Changing the side chains of a minibinder against YrbL

The target was the PhoP regulatory network protein YrbL from Microbulbifer.

Target sequence: MIDLSDSTPFASGGNRLCFRHPQDPALCVKVMRPGRCAELVARAPWYKRWRGESYFDDNLREQQGYAQRALRQGDDALWRHLPRWYGIRETSLGPGAVTDMILDARGEPAPTLRQYLNSQGLDDRIHPAMERFCDWLRRHRVLTKNLIPHNLVVREEKGQLELYLIDGLGSAAFLPLPAHFDYFADSYIERRIARMWLRTEWELSDKSLPWRKFEARGLKR

Starting binder sequence: DDDEGDKNEEFNSYVNGIQKKLLAKGVKIPRELLAKFIIFLFENLDDDDDEEEILEKIIEFVKENGLDGDDPDVMLTFDETVKFLQR

Computed backbone of the complex, before any changes:
Amino acid sequence: MIDLSDSTPFASGGNRLCFRHPQDPALCVKVMRPGRCAELVARAPWYKRWRGESYFDDNLREQQGYAQRALRQGDDALWRHLPRWYGIRETSLGPGAVTDMILDARGEPAPTLRQYLNSQGLDDRIHPAMERFCDWLRRHRVLTKNLIPHNLVVREEKGQLELYLIDGLGSAAFLPLPAHFDYFADSYIERRIARMWLRTEWELSDKSLPWRKFEARGLKR
Amino acid sequence: DDDEGDKNEEFNSYVNGIQKKLLAKGVKIPRELLAKFIIFLFENLDDDDDEEEILEKIIEFVKENGLDGDDPDVMLTFDETVKFLQR
């Protein structure tokens, strides 16, 4: 059992707390916020509620994301932009998803793409790194949810910046077509990439429009 | 451009399977219309769209294909199809 009782999360999302593994600083441990699954079930429409708490557990959804057909081959190239997955383990705060911790050269958690863009803008280093990440998605047909800047982290590797997707792995398609058909996977991936660039533009804007309105003006659905 | 190539056979087989399962549940929908509906849903919805957005898209599809969006039997057919496809 991983003991997190004396640990402070280095990051938190809407549903999960993120810890550095207390015994192995190379690993990241993510746990659902206490009571969050039950809260999500209680608020869900009836047709999603019957799926139970496991449907709303981000750790289980991430596990499914790592099980997608694109990642089954074990090719080292698949992990160039994705932390490795070590399973769900028992912790003092409940079940925890364990992955690589993406660390910078100083051994600290790598900054998010959002943090980078806020401090550096879309500069000559990060733009090509984002292009390489998108090329990786296309080449391997890796299905992702929304590619938003706080779900990506930036690490310098051999003089270049590289992106890692630390959250949002797996399909968000209304139907499971991308998971089963290459044509639909390719179409889905291009839509997600287009949204990523539009979201990046929005993050760099004065945000006078809410994201939903900015998206509606910039993309066909 | 709904392209015909090699992918059509695999997708057509998928649609036929869905149609048979729907028929077994008492939902009758022509194969061609079902295929168009599945593609339409794929192109126009994500899994985070709410029930109101889904209903609006069903109504849009029904009207674009010359059906009566105010007919409860028509709407039930497509609503049941969506529920089946989402499982």
């Amino acid at each position: 059992m991983i003991d997190l009782s004396d640990s402070t999360p280095f990051a938190s999302g809407g549903n999960r707390l993120c810890f550095r593994h207390p015994q192995d600083p190379a690993l990241c441990v993510k746990v659902m916020r206490p009571g969050r699954c039950a809260e999500l079930v209680a608020r869900a429409p009836w047709y999603k509620r019957w799926r139970g708490e496991s449907y709303f557990d981000d750790n289980l959804r991430e596990q499914q994301g790592y099980a997608q057909r694109a990642l089954r081959q074990g090719d080292d190239a698949l992990w160039r932009h994705l932390p490795r997955w070590y399973g769900i383990r028992e912790t003092s705060l409940g079940p925890g998803a364990v992955t690589d911790m993406i660390l910078d050269a100083r051994g600290e958690p790598a900054p998010t793409l959002r943090q980078y863009l806020n401090s550096q803008g879309l500069d000559d280093r990060i733009h090509p790194a984002m292009e390489r990440f998108c090329d990786w998605l296309r080449r391997h047909r890796v299905l992702t949810k929304n590619l938003i800047p706080h779900n990506l982290v930036v690490r310098e590797e051999k003089g270049q910046l590289e992106l890692y997707l630390i959250d949002g792995l797996g399909s968000a398609a209304f139907l499971p077509l991308p998971a089963h058909f290459d044509y639909f996977a390719d179409s889905y991936i291009e839509r997600r990439i287009a949204r990523m660039w539009l979201r990046t533009e929005w993050e760099l804007s004065d945000k006078s429009l809410p994201w939903r309105k900015f998206e509606a003006r910039g993309l066909k659905r | 451009d709904d392209d015909e190539g090699d992918k059509n056979e695999e997708f057509n087989s998928y649609v036929n399977g869905i149609q048979k399962k729907l028929l077994a549940k008492g939902v009758k929908i022509p194969r061609e219309l079902l295929a168009k509906f599945i593609i339409f849903l794929f192109e126009n919805l994500d899994d985070d769209d709410d029930e109101e957005e889904i209903l609006e898209k069903i109504i849009e599809f029904v009207k674009e294909n010359g059906l009566d969006g105010d007919d409860p039997d028509v709407m039930l057919t497509f609503d049941e199809t969506v529920k089946f496809l989402q499982r």

All structures here were computed, so every effect on binding is a prediction and not a measurement.

The first mutant of the binder was E43Y+L55R. E43, in helix 2, grazed target R191 and R221, while L55 made no lasting contact. The mutant ranked better than the start and became the reference. Y43 lay lightly against target Y183, S187 and R191, R55 stayed clear, and binder D49 lost its salt bridge to target R221. Tyrosine may suit this partly aromatic surface, but neither change was tested alone.

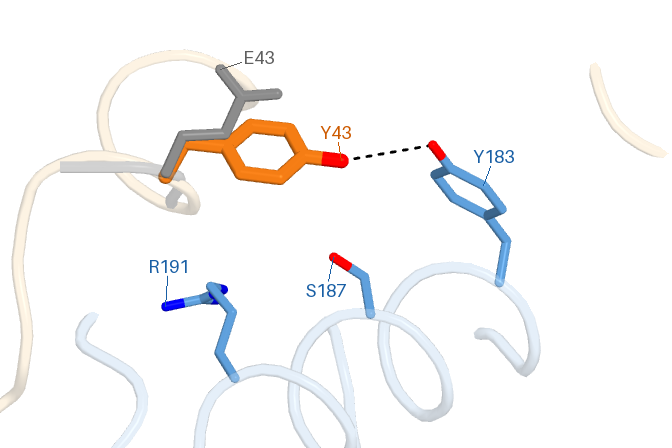
E43Y beside target Y183, S187 and R191, with the old side chain gray, the new one orange and target residues blue. Here and below, any dashes link polar atoms that lie close in one sampled model; only those that persist from model to model count as bonds in the text.

Y43T+D50W replaced that tyrosine and a loop aspartate that brushed target Y47. It was predicted to bind much more weakly and was dropped. T43 lost touch with the target, W50 lay on target F174, and the binder shifted, breaking the bonds from its D47 to target R61 and A172. The bulky tryptophan may have displaced the loop.

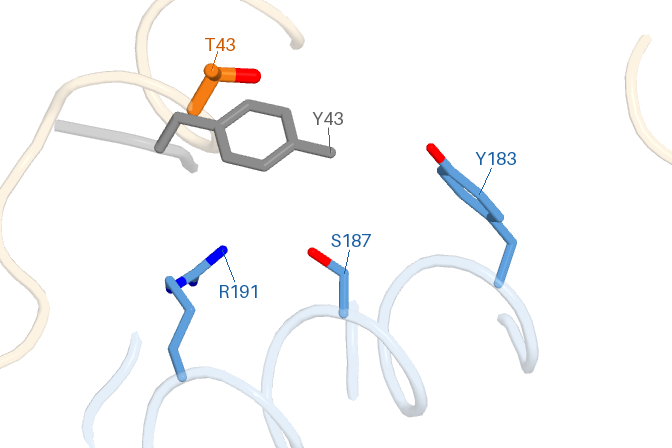
Y43T with target Y183, S187 and R191.

Y43W+D46V altered the same tyrosine together with D46, which formed salt bridges to target R192 and R195. The calculation disfavored it, and the reference stood. W43 rested on target R191, but V46 made only glancing contacts. Losing the charge pairs probably cost more than new salt bridges to target R221 returned.

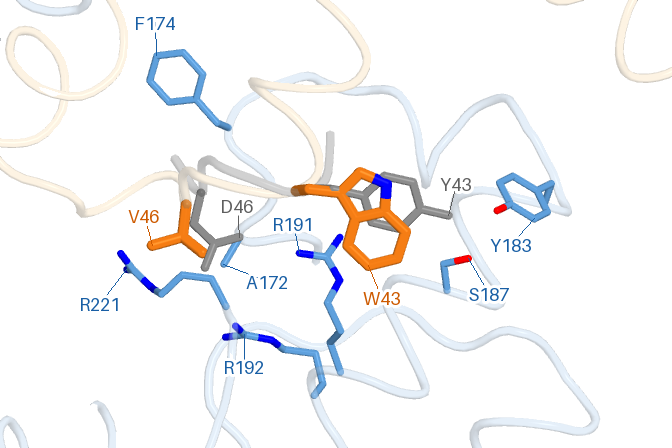
Y43W+D46V near target Y183, R191 and R192.

In helix 1, E10A+F11Y changed residues that both lay against target F181, with F11 also reaching target F184. The mutant ranked about the same and was not kept. A10 only skimmed target F181, while Y11 retained target F184, suggesting some tolerance at this edge.

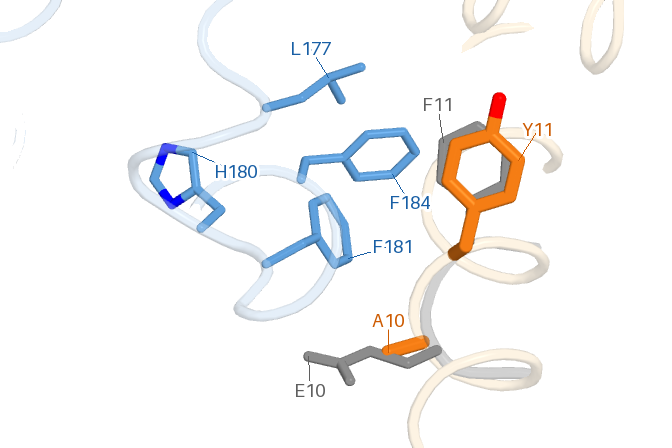
E10A+F11Y beside target F181 and F184.

F11L+F42R changed F11 along with F42, which nestled among target L177, P178, F184, S187, Y188 and R191. It ranked far worse and was discarded. No reliable bound arrangement emerged. A plausible cause was the placement of a positive charge in a largely hydrophobic site beside a target arginine, although F11L may have contributed.

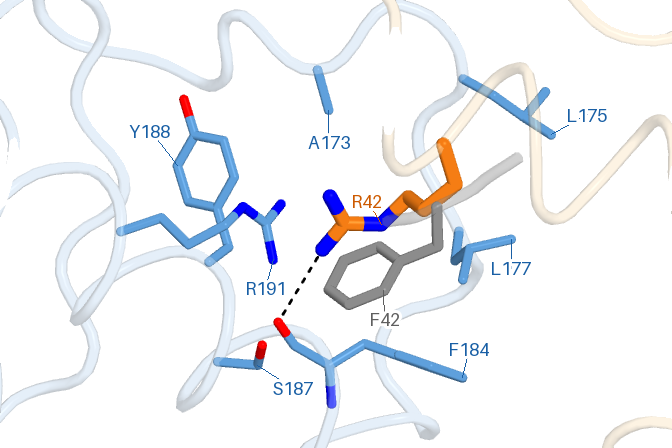
F42R amid target L177, F184, Y188 and R191.

I38V+F42V shortened the same phenylalanine and I38, which touched target L175 and L177. Predicted binding was essentially unchanged, so the reference stayed. V38 made little contact, but V42 met target L175, L177 and F184. Binder Y43 settled against target F184 and S187, and binder L45 gained a backbone hydrogen bond to target F174. These adjustments may have compensated for the smaller side chains.

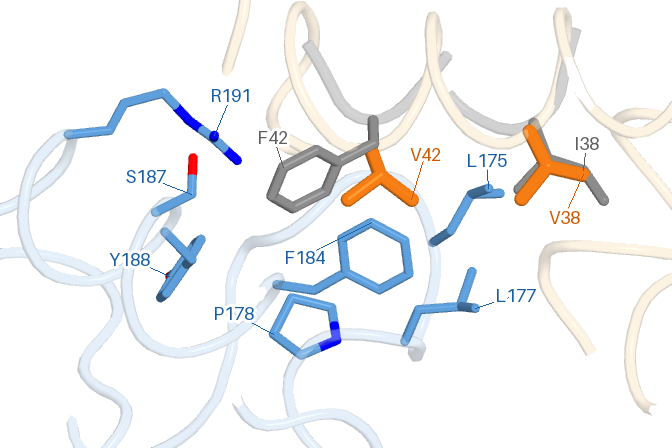
I38V+F42V with target L175, L177 and F184.

L45Q+K83S replaced a leucine resting on target F174 and a lysine grazing target W46. The calculation strongly disfavored the pair, which was set aside. The binder could not be placed with confidence. Loss of hydrophobic cover for target F174 is a reasonable, though unisolated, explanation.

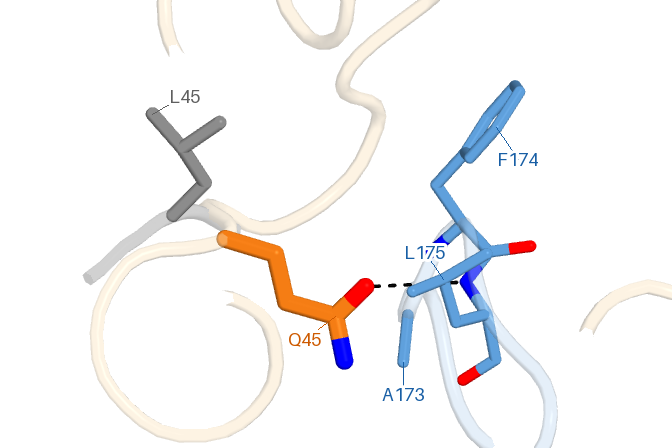
L45Q beside target A173, F174 and L175.

F42I+D46F revisited the nestled phenylalanine and the aspartate paired with target R192 and R195. It was predicted to weaken binding greatly and was not retained. I42 kept contact with target L177 and F184, while F46 lay against target Y188 and the nearby arginines without balancing their charge. Since valine had been tolerated at 42, and the earlier mutant lacking D46 had also suffered, the missing acid was the likelier cause.

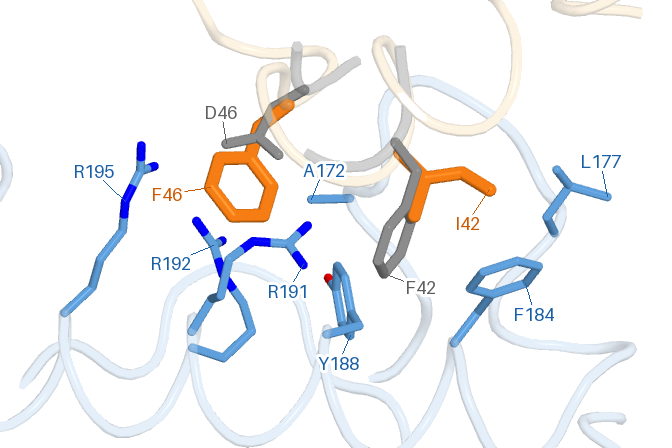
F42I+D46F among target F184, Y188, R192 and R195.

In helix 3, E51Q+I54M changed a glutamate that hydrogen-bonded to target W46 and leaned on target W46 and Y47, plus an isoleucine touching target Y47 and F174. The mutant ranked worse and was dropped. Q51 hydrogen-bonded to target Y47, and M54 held only target F174. Reduced packing against the target's W46 and Y47 may explain the decline.

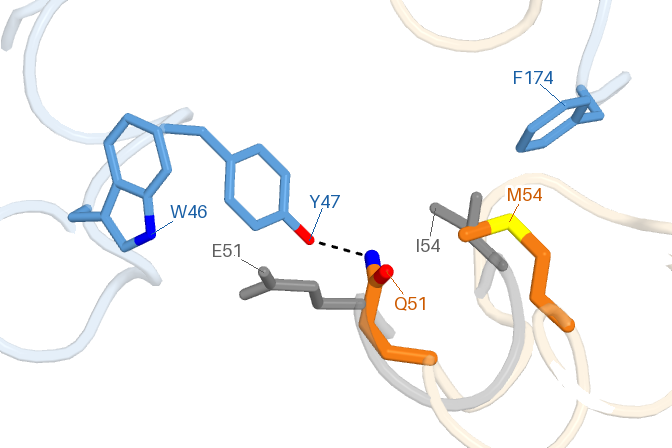
E51Q+I54M with target W46, Y47 and F174.

E51K+K83P reversed that glutamate's charge and replaced the lysine near target W46. It was predicted to bind more tightly and became the reference. K51 lay against target Y47 with a backbone hydrogen bond, while P83 had no persistent partner. These contacts did not readily explain the gain, but position 51 evidently did not require an acid.

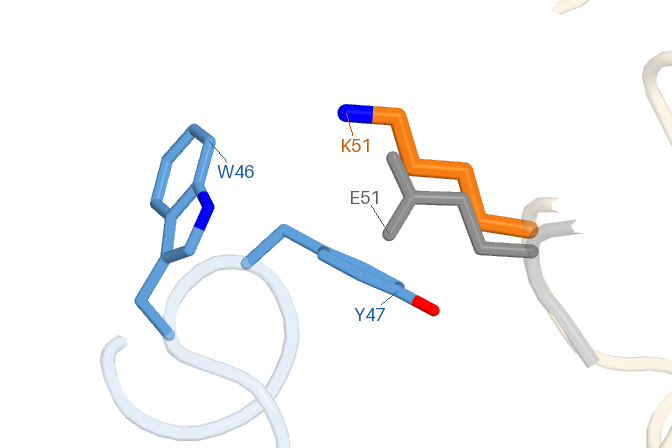
E51K beside target W46 and Y47.

Next came I38M+K51D+R87Q. I38 rested on target L177, K51 on target Y47, and R87 just reached target P176. The calculation favored the mutant, and all three changes were carried forward. M38 now met target L175, and Q87 remained marginal. D51 tucked against target P45 and W46, hydrogen-bonding to the tryptophan, including its backbone. The short carboxylate may fit this target loop well, though the credit cannot be divided.

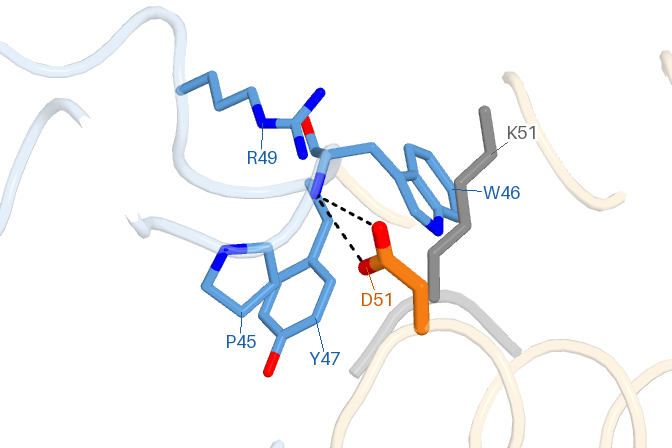
K51D with target P45, W46, Y47 and R49.

D1G+G5A+D49M changed two residues away from the interface and D49, whose backbone hydrogen-bonded to target Y47. It was predicted to bind worse, leaving the reference in place. M49 kept the bond, and binder E53 gained a salt bridge to target R212, so the contacts offered no clear cause. Removing negative charge near a basic surface may have mattered.

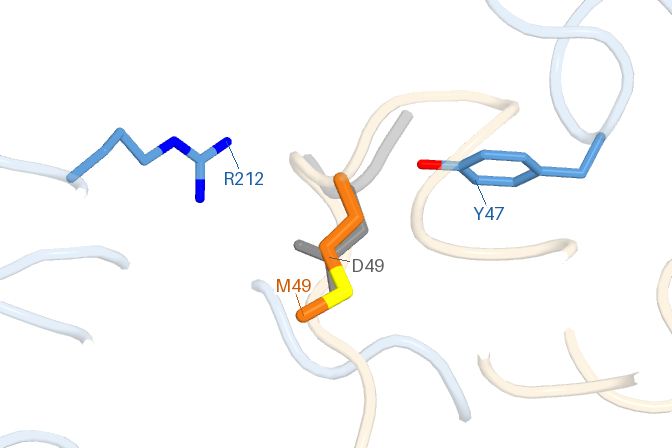
D49M near target Y47 and R212.

D1G+K20R involved only residues without lasting target contacts. It ranked level with the reference and was not adopted. Neither new residue engaged the target, which suggested that D1G had done little harm in the preceding mutant.

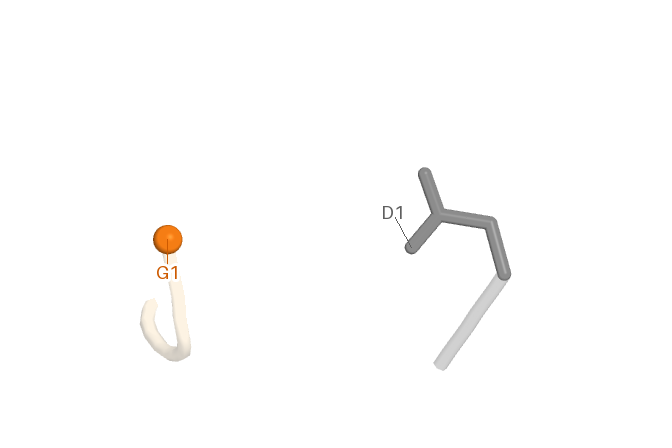
D1G, with the old binder superimposed on the new pose.

D51A+Q86E replaced the aspartate at target P45 and W46 and a glutamine that lay on target Y47 and F174, hydrogen-bonding to the latter's backbone. Predicted binding was far weaker, and the mutant was discarded. A51 scarcely reached the target loop. E86 formed salt bridges to target K48 and R51 but lost the bond to target F174, perhaps because a carboxylate cannot donate a hydrogen bond as an amide can. The new charge pairs apparently did not make up for the losses.

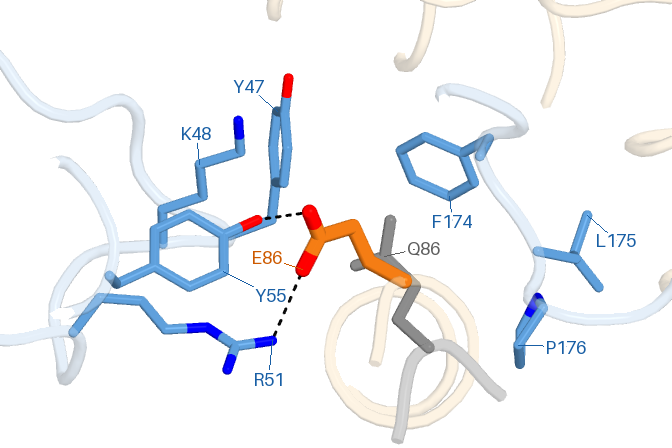
Q86E among target Y47, K48, R51, Y55 and F174.

D2L+G5A altered two N-terminal residues that stood clear of the target. The calculation showed no real preference, and the reference was retained. L2 and A5 also stayed clear, although binder Y43 and P83 lost contacts with target Y183 and W50, respectively. With G5A seemingly harmless too, D49M became the main suspect in D1G+G5A+D49M.

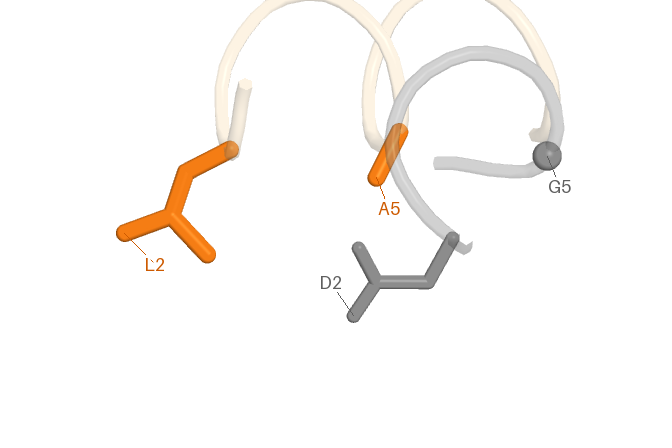
D2L+G5A, with the old binder overlaid on the new pose.

D46E+L76R lengthened the acid paired with target R192 and R195 and replaced a helix 4 leucine outside the interface. It was predicted to strengthen binding and became the reference. E46 preserved the salt bridges, R76 found no steady partner, and binder D51 and I58 gained contacts with target Y47. The longer acid may have let helix 3 settle closer, though an indirect effect of L76R was also possible.

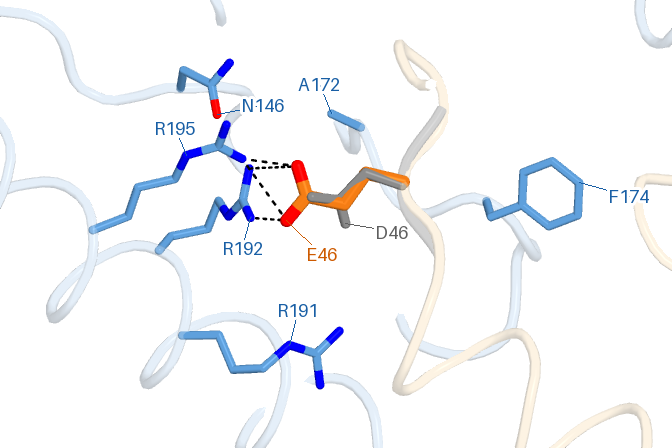
D46E near target R191, R192 and R195.

P83L+Q86Y changed two residues now resting on target W50, with Q86 also hydrogen-bonding to that tryptophan and to the backbone of target F174. The mutant ranked much worse and was dropped. L83 moved to target W46 and Y47, while Y86 hydrogen-bonded to target K48 and Y55. Both had left target W50, and, as with Q86E, new contacts seemed a poor substitute for the glutamine's bonds.

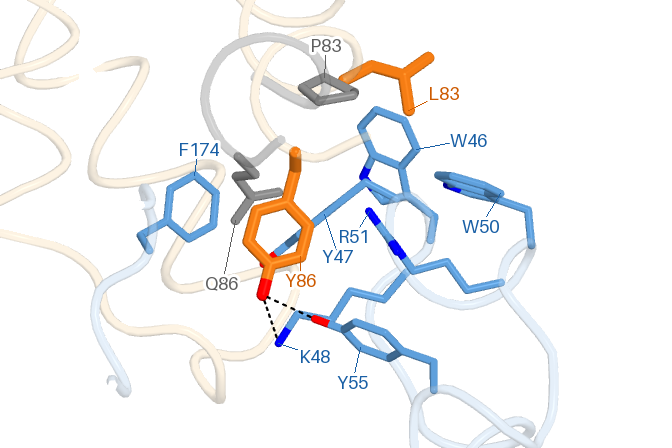
P83L+Q86Y with target W46, Y47, K48, W50 and F174.

D2L+D49M replaced two aspartates, neither in steady contact with the target in this reference. It was disfavored by the calculation and not kept. M49 made a backbone hydrogen bond to target Y47, while binder D51 lost its packing there. Because D2L had appeared neutral earlier, methionine at 49 was again the probable liability.

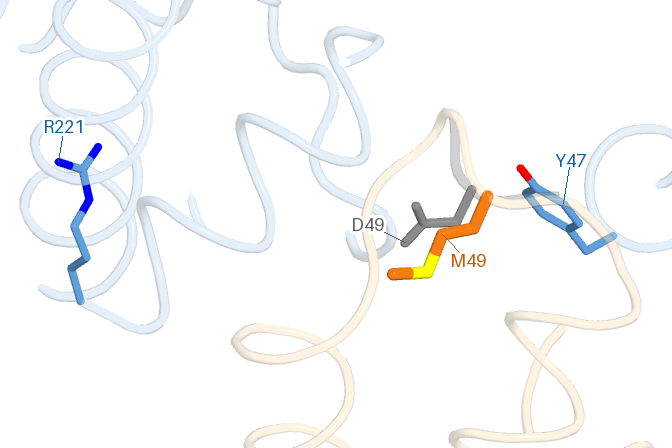
D49M near target Y47 and R221.

The best design was therefore the reference established by D46E+L76R. It carried I38M+E43Y+D46E+E51D+L55R+L76R+K83P+R87Q, ranked far better than the start, and had a confidently predicted interface.

Final binder sequence: DDDEGDKNEEFNSYVNGIQKKLLAKGVKIPRELLAKFMIFLFYNLEDDDDDEEIREKIIEFVKENGLDGDDPDVMRTFDETVPFLQQ

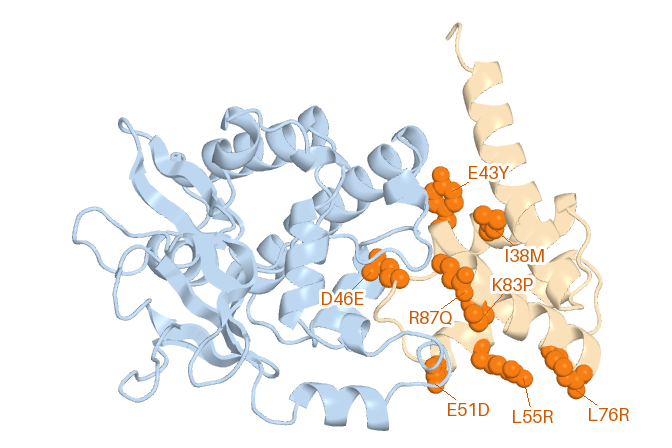
The final complex, with the target pale blue, the binder pale orange and side chains that differ from the start shown as orange spheres.

Against this target, the predictions favored hydrophobic cover for the stretch from F174 to Y188. Binder M38, L41, L45, I54, V82 and L85 gathered around target F174 and L175, while binder F11, Y14 and F42 covered the patch around target L177, F181 and F184. Position 42 appeared to need a nonpolar side chain, though not necessarily a large one, and tyrosine was present in the best designs at 43.

They also favored an acidic binder loop facing the target's arginines: glutamate or aspartate at 46 for target R192 and R195, D47 for target R51 and R61, and aspartate retained at 49. Binder D51 suited the target loop from P45 to Y47, and binder Q86 linked target W50 to the backbone of target F174, with binder P83 alongside. The changes to avoid, each inferred from mutants with several changes, were hydrophobic residues at 46 or 49, tryptophan at 50, arginine at 42, glutamine at 45, alanine at 51, and glutamate or tyrosine at 86.